# Side-chain requirements at a minibinder interface with the ATP synthase epsilon chain

A binder for this site on the Eubacteriales ATP synthase epsilon chain had to meet two different surfaces: strands bearing small or nonpolar residues, and helices crowded with arginines. Nonpolar groups generally benefit from burial, whereas charged groups need either water or a suitable partner.

The target sequence was: MANTFKLKIMTADSVKTDEDAISITVKTIDGKIELLANHADIVINTIPCVTEVVKANGEKEEFFTSKGIIGFKDNKLNFCCNSSERKNEIDIERAKAAKERAEKRLKDENIDTKRAEAALARALTRLELKSK

The starting minibinder, with 85 residues and three helices, was: NILEELEPAKNWEEIFKKLLKLLAKKFAKELIEEAEDDGDENKLDLEEAVKRAYMMFPNGFEGFIKDSSDEDLKKFVKELAKLLN

The two are predicted to dock like this:
Amino acid sequence: MANTFKLKIMTADSVKTDEDAISITVKTIDGKIELLANHADIVINTIPCVTEVVKANGEKEEFFTSKGIIGFKDNKLNFCCNSSERKNEIDIERAKAAKERAEKRLKDENIDTKRAEAALARALTRLELKSK
Amino acid sequence: NILEELEPAKNWEEIFKKLLKLLAKKFAKELIEEAEDDGDENKLDLEEAVKRAYMMFPNGFEGFIKDSSDEDLKKFVKELAKLLN
């Protein structure tokens, strides 16, 4: 049997999942990272990504997660972010509209570029998850 | 830079707590902006957003404050501070 850790994905509004997991894969500025049971205590800054969880039963589950912070301590992983959604919770038309808005803002050199880039990253990630 | 603003505290536990407070404020502001930019019609005022962010962070980091050595807390502060820069 594969070793597990306690996984909690939390947003400002809810606990998105609270379960035993074999692994979680997230994206950082330096690339993808996979965390397993009994990993050394660590804090990780995440960027918007399709977060992949392998549950204790071996099934894979995927979440959109926005920029966030993972704290892994004492074999418990808490992932704090402002938004997280499963595939069926994503409104594809809303994500397409958000993509278009962000792209327009990036063409306007007088706009807050960092905010527009972050919005584009979230929209593209939601669309990525929806297309699977 | 944020680490310079935290320097007067000589206890890494106190530094970590202050950093989490700053991160909660940042996440609260971002929650409002992200909802707007993403087309989410559920609007929050700043006070409610801050309240929700403060609830999220204590639950996420309770053990870090209580059970970490100063050396580990220093490492965690360094990593978390990247989100404020």

All structures were predicted and all outcomes computed from their interfaces, not measured. Each variant was compared with the parent sequence, the highest-ranking design at that point.

## Acidic side chains and their neighbours at the interface

The first variant combined the binder replacements E30D and G60A, and it ranked higher than the starting design. In helix 1, D30 kept the salt bridge to target K67 and also packed against it. In helix 2, A60 retained a backbone hydrogen bond to target N78 and added packing there. Alanine's preference for helices may also have helped, although neither replacement was isolated. Both entered the parent sequence.

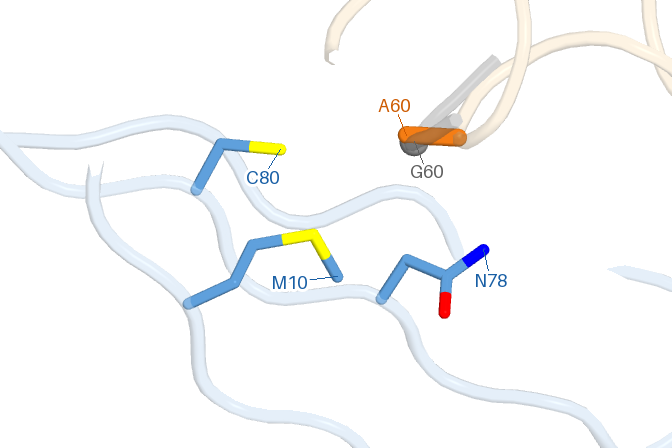
G60A is shown near target M10, N78 and C80, with the old side chain gray, the new one orange and target residues blue. Dashes in these pictures mark polar contacts in a single prediction; the text counts only contacts that most of the models share.

Pairing the reversal D30E with F76V in helix 3 was computed to be unfavorable. E30 kept its salt bridge but no longer packed against target K67. Binder F76 had covered target D41, I42 and V43, whereas valine reached only V43. Either loss of packing could have been responsible, and the parent sequence was retained.

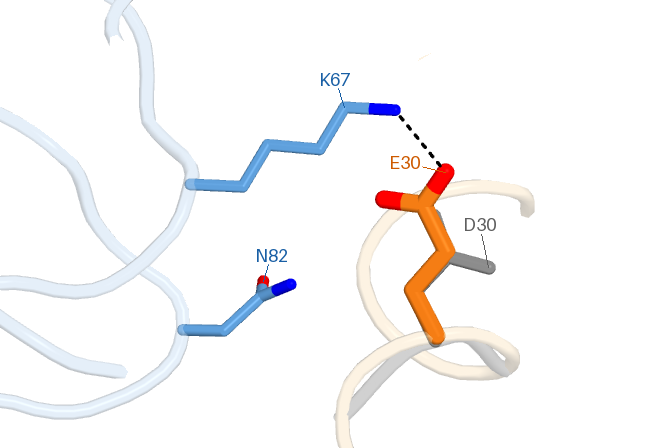
D30E is shown beside target K67 and N82.

With E34P in helix 1 and D67E in a loop, the variant ranked far lower. Binder E34 had formed a hydrogen bond to target N82 and a salt bridge to R122, while binder D67 lay near the similarly charged target D74. The variant could not be placed reliably on the target, so its contacts were unknown. Proline, lacking an amide hydrogen, may have disrupted the helix.

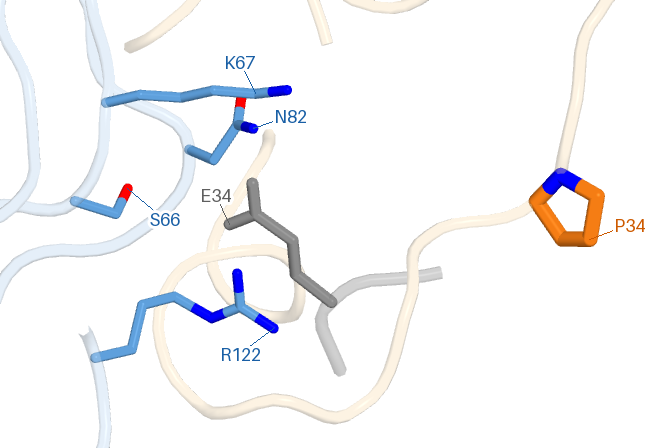
E34P is shown near target S66, K67, N82 and R122, with the variant superimposed on the earlier design's pose.

## The face against the target strands

The modelled interaction became weaker with L44I and F61V. Loop residue 44 touched target D13 as either leucine or isoleucine. In helix 2, however, F61 had rested on target I69 and G71, and valine made no persistent contact, probably because it was too short. Binder A60 also lost its hold on target N78.

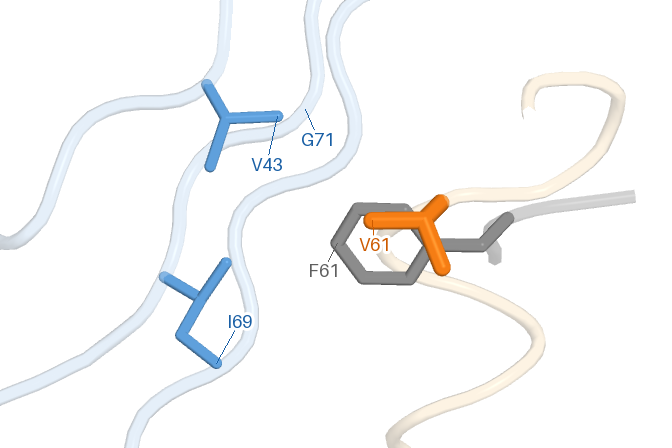
F61V is shown with target V43, I69 and G71.

F27L and L83K together were computed to be strongly unfavorable. In helix 1, L27 kept the contact with target N82 but lost C81; in helix 3, K83 kept target N45 but lost I69. Removing a ring and bringing a charge toward a nonpolar surface were both plausible costs, which a new contact between binder L23 and target I69 did not offset.

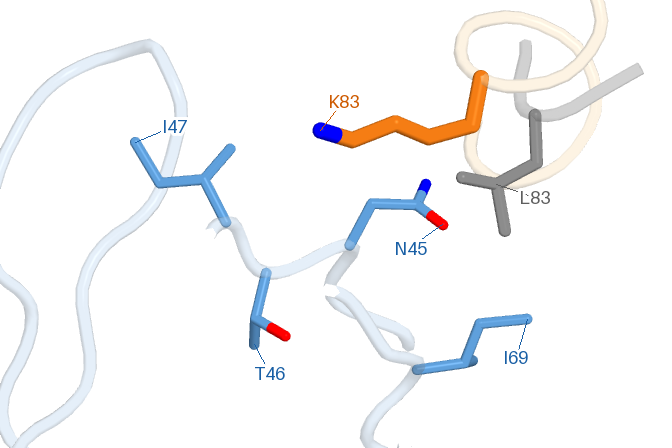
L83K is shown with target N45, T46, I47 and I69.

The variant carrying G39M and L80D ranked far below the parent sequence. The loop methionine gained packing against target R94. In helix 3, L80 had lain against target V43 and I69, but aspartate only grazed V43. A carboxylate is costly to strip of water and probably suited this nonpolar patch poorly.

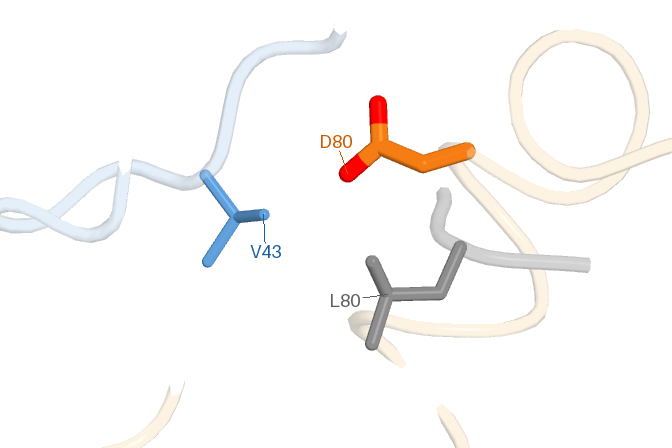
L80D is shown beside target V43, with the old binder superimposed on the new pose.

Introducing F61S and S68Q made the modelled interaction much weaker. Loop residue Q68 gained a hydrogen bond to target D41, but S61 lost the ring's contacts with target I69 and G71. Nearby, binder M56 and F57 lost packing against target M10 and C80, respectively, suggesting a wider loosening of helix 2.

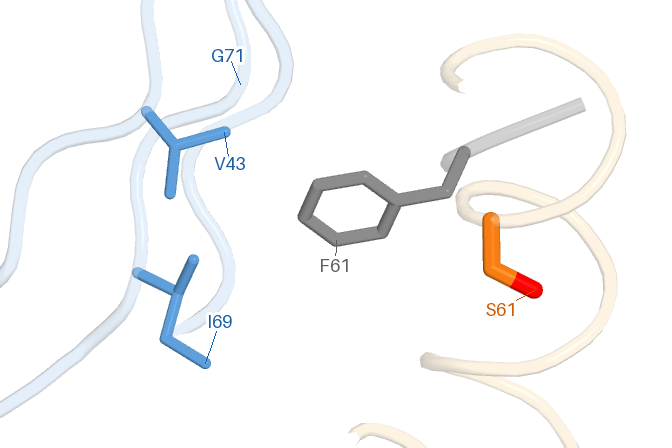
F61S is shown with target V43, I69 and G71.

The combination of L31Y and L80W was computed to be favorable. In helix 1, L31 had scarcely reached target A12 and N82; tyrosine packed against them and formed a hydrogen bond to D13, although binder R52 lost its salt bridge to that residue. W80 preserved the contacts with target V43 and I69, now through a broader ring. The aromatic side chains may have filled the interface more completely, but their contributions could not be separated. Both joined D30 and A60 in the parent sequence.

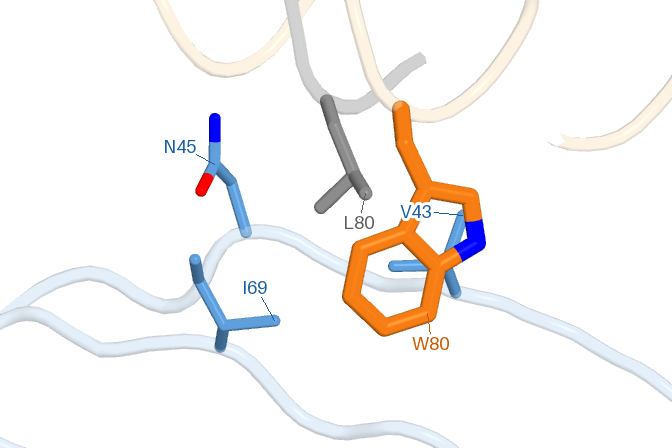
L80W is shown with target V43, N45 and I69.

## Helix 2 and the arginine-facing helix

E33Y with A60R ranked far lower than this new parent sequence. Y33 still lay against target R115 but could not keep the salt bridge. R60 retained the backbone hydrogen bond to target N78 and reached M10 and C80, while placing its positive charge near target K8. Binder F61 also lost contact with target I69 and G71, so both poorer charge pairing and crowding may have contributed.

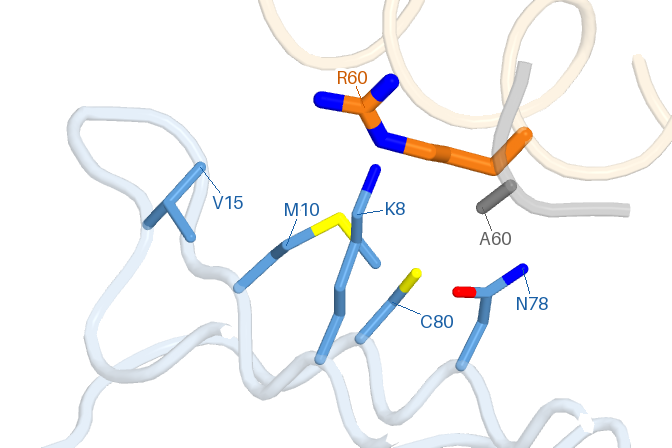
A60R is shown among target K8, M10, V15, N78 and C80.

Two replacements in helix 2, R52W and F64I, greatly weakened the modelled interaction. W52 packed against target A12, which arginine had only brushed. I64 kept target G71 and K73 but lost F72, and binder F27, F57 and F61 also gave up some packing. Branched isoleucine may have fitted the strand less well than a flat ring, or tryptophan may have displaced its neighbours.

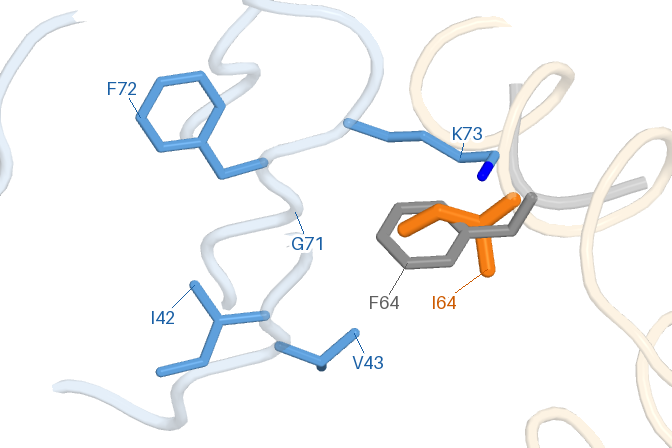
F64I is shown with target I42, V43, G71, F72 and K73.

When F27A and D37S were made in helix 1, the design ranked lower. F27 had spanned target A12, C80, C81 and N82, whereas alanine only skimmed N82. S37 retained a backbone hydrogen bond to target R101 but lost the salt bridges to R105 and R115. Packing and charge pairing were thus reduced together, and either could have explained the decline.

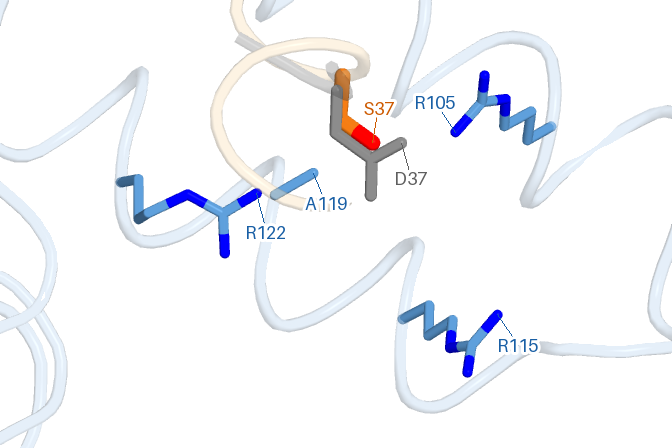
D37S is shown near target R105, R115, A119 and R122.

The computed effect of L23P with F64M was unfavorable. Position 23 lost only a marginal contact with target I69, although proline may have distorted helix 1. M64 kept target G71 and K73 and gained V43 but, like isoleucine, missed F72. This was consistent with a preference for phenylalanine without establishing it.

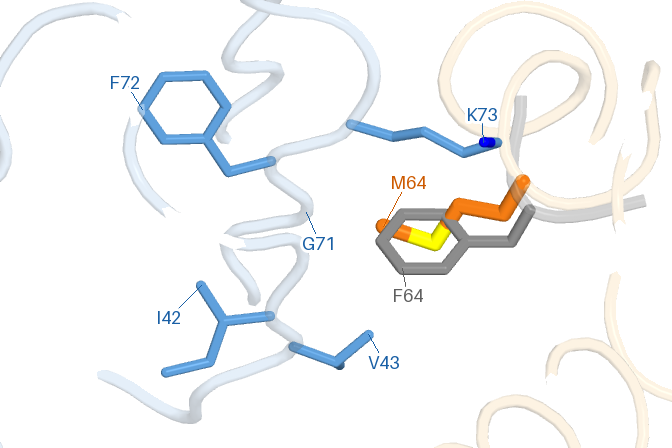
F64M is shown with target I42, V43, G71, F72 and K73.

## The rim and the aromatic centre

L44M and E79T left the ranking essentially unchanged. Methionine covered the same target loop residues as leucine, A12 and D13. In helix 3, T79 packed against target V43, which glutamate had hardly touched, while binder W80 lost contact with target I69. These differences may have been minor or offsetting, and neither replacement was carried forward.

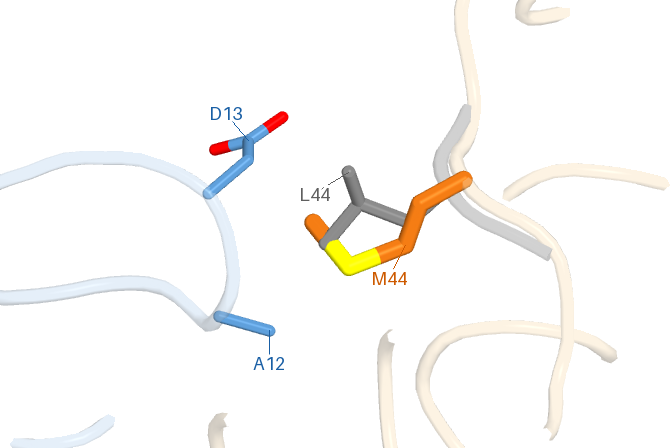
L44M is shown beside target A12 and D13.

The variant with F27M and L83Q ranked about level with the parent sequence, which was retained. M27 kept target C80 and C81 and exchanged A12 and N82 for T11. Q83 kept target N45 and I69, reached K67 and formed a hydrogen bond to the backbone of G68. Unlike the earlier leucine and lysine pair, these neutral, flexible residues preserved contact with target C81 and I69, which may explain why they were tolerated.

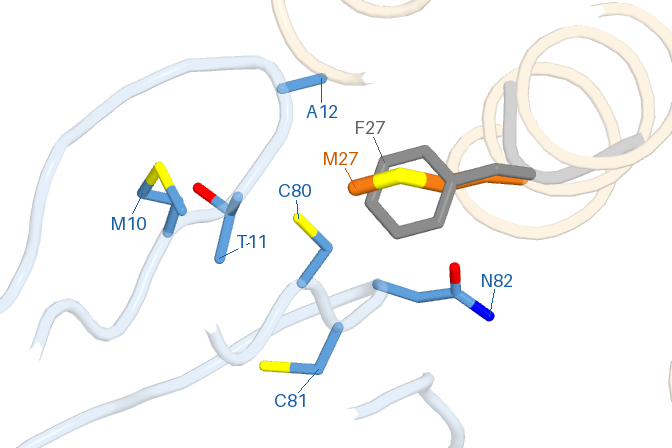
F27M is shown among target M10, T11, A12, C80, C81 and N82.

F61P combined with K66E was computed to be highly unfavorable. In the parent sequence, F61 contacted target I69, G71, N78 and C80; proline only brushed K73 and may also have deformed helix 2. Binder loop residue 66 lost merely a glancing contact with target K73, making position 61 the likelier, though unproven, cause.

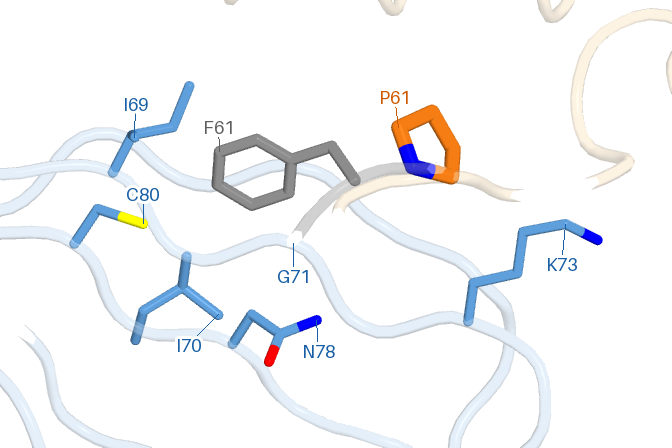
F61P is shown with target I69, I70, G71, K73, N78 and C80.

After the replacements E34D and F57E, the modelled interaction was far weaker. The shorter D34 preserved the salt bridge to target R122 and the hydrogen bond to N82, but lost the bond to S66. F57 had packed against target I69 and C80, whereas glutamate found no stable partner. As with L80D, a carboxylate probably made a poor substitute on the nonpolar face.

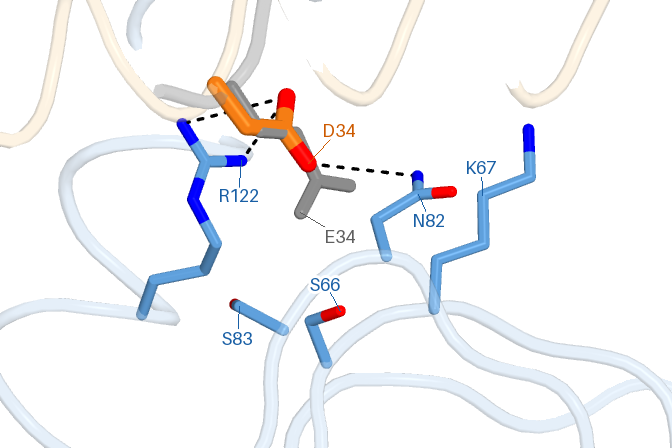
E34D is shown near target S66, K67, N82, S83 and R122.

F27W together with D38N ranked lower. Tryptophan kept phenylalanine's contacts, extended to target M10 and T11, and formed a hydrogen bond to the backbone of C81. Neutral N38 touched target R94 and R126 but lost the salt bridges to R122 and R126, and binder D30, Y31 and L44 each lost some packing. The missing charge, or crowding by the larger ring, may have outweighed the gains.

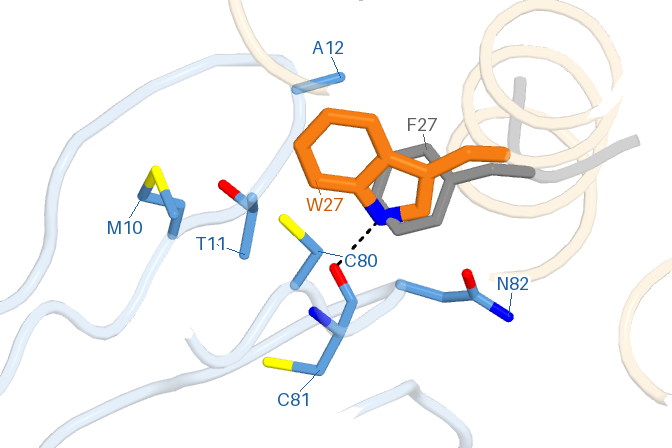
F27W is shown among target M10, T11, A12, C80, C81 and N82.

## The interface as a whole

The best design carried E30D, L31Y, G60A and L80W. It ranked far higher than the starting design, and its interface was predicted with confidence.

Its sequence was: NILEELEPAKNWEEIFKKLLKLLAKKFAKDYIEEAEDDGDENKLDLEEAVKRAYMMFPNAFEGFIKDSSDEDLKKFVKEWAKLLN

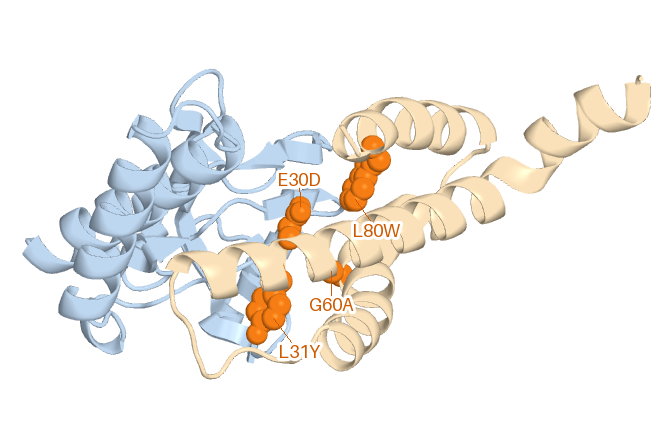
The final complex is shown with the target pale blue, the binder pale orange and side chains that differ from the start as orange spheres.

Because replacements came in pairs, the preferences of single positions remained inferences. Against the target strands, the predictions favored a broad nonpolar face: binder F57, F61 and F64 over target I69, G71, F72 and C80, a small alanine at 60, and tryptophan at 80 over target V43 and I69. Beside the target loops, they favored tyrosine at 31, which offered both packing and a hydrogen bond. Phenylalanine at 27 with leucine at 83 ranked about the same as methionine with glutamine, and positions 44 and 79 also allowed some variation.

Along helix 1, the predictions favored acidic residues, with binder D30 facing target K67 and binder E33, E34, D37 and D38 facing target R105, R115, R122 and R126. They disfavored variants that neutralized these acids, shrank the central aromatic side chains, put charges at binder positions 57, 60, 80 or 83, or introduced proline into a helix.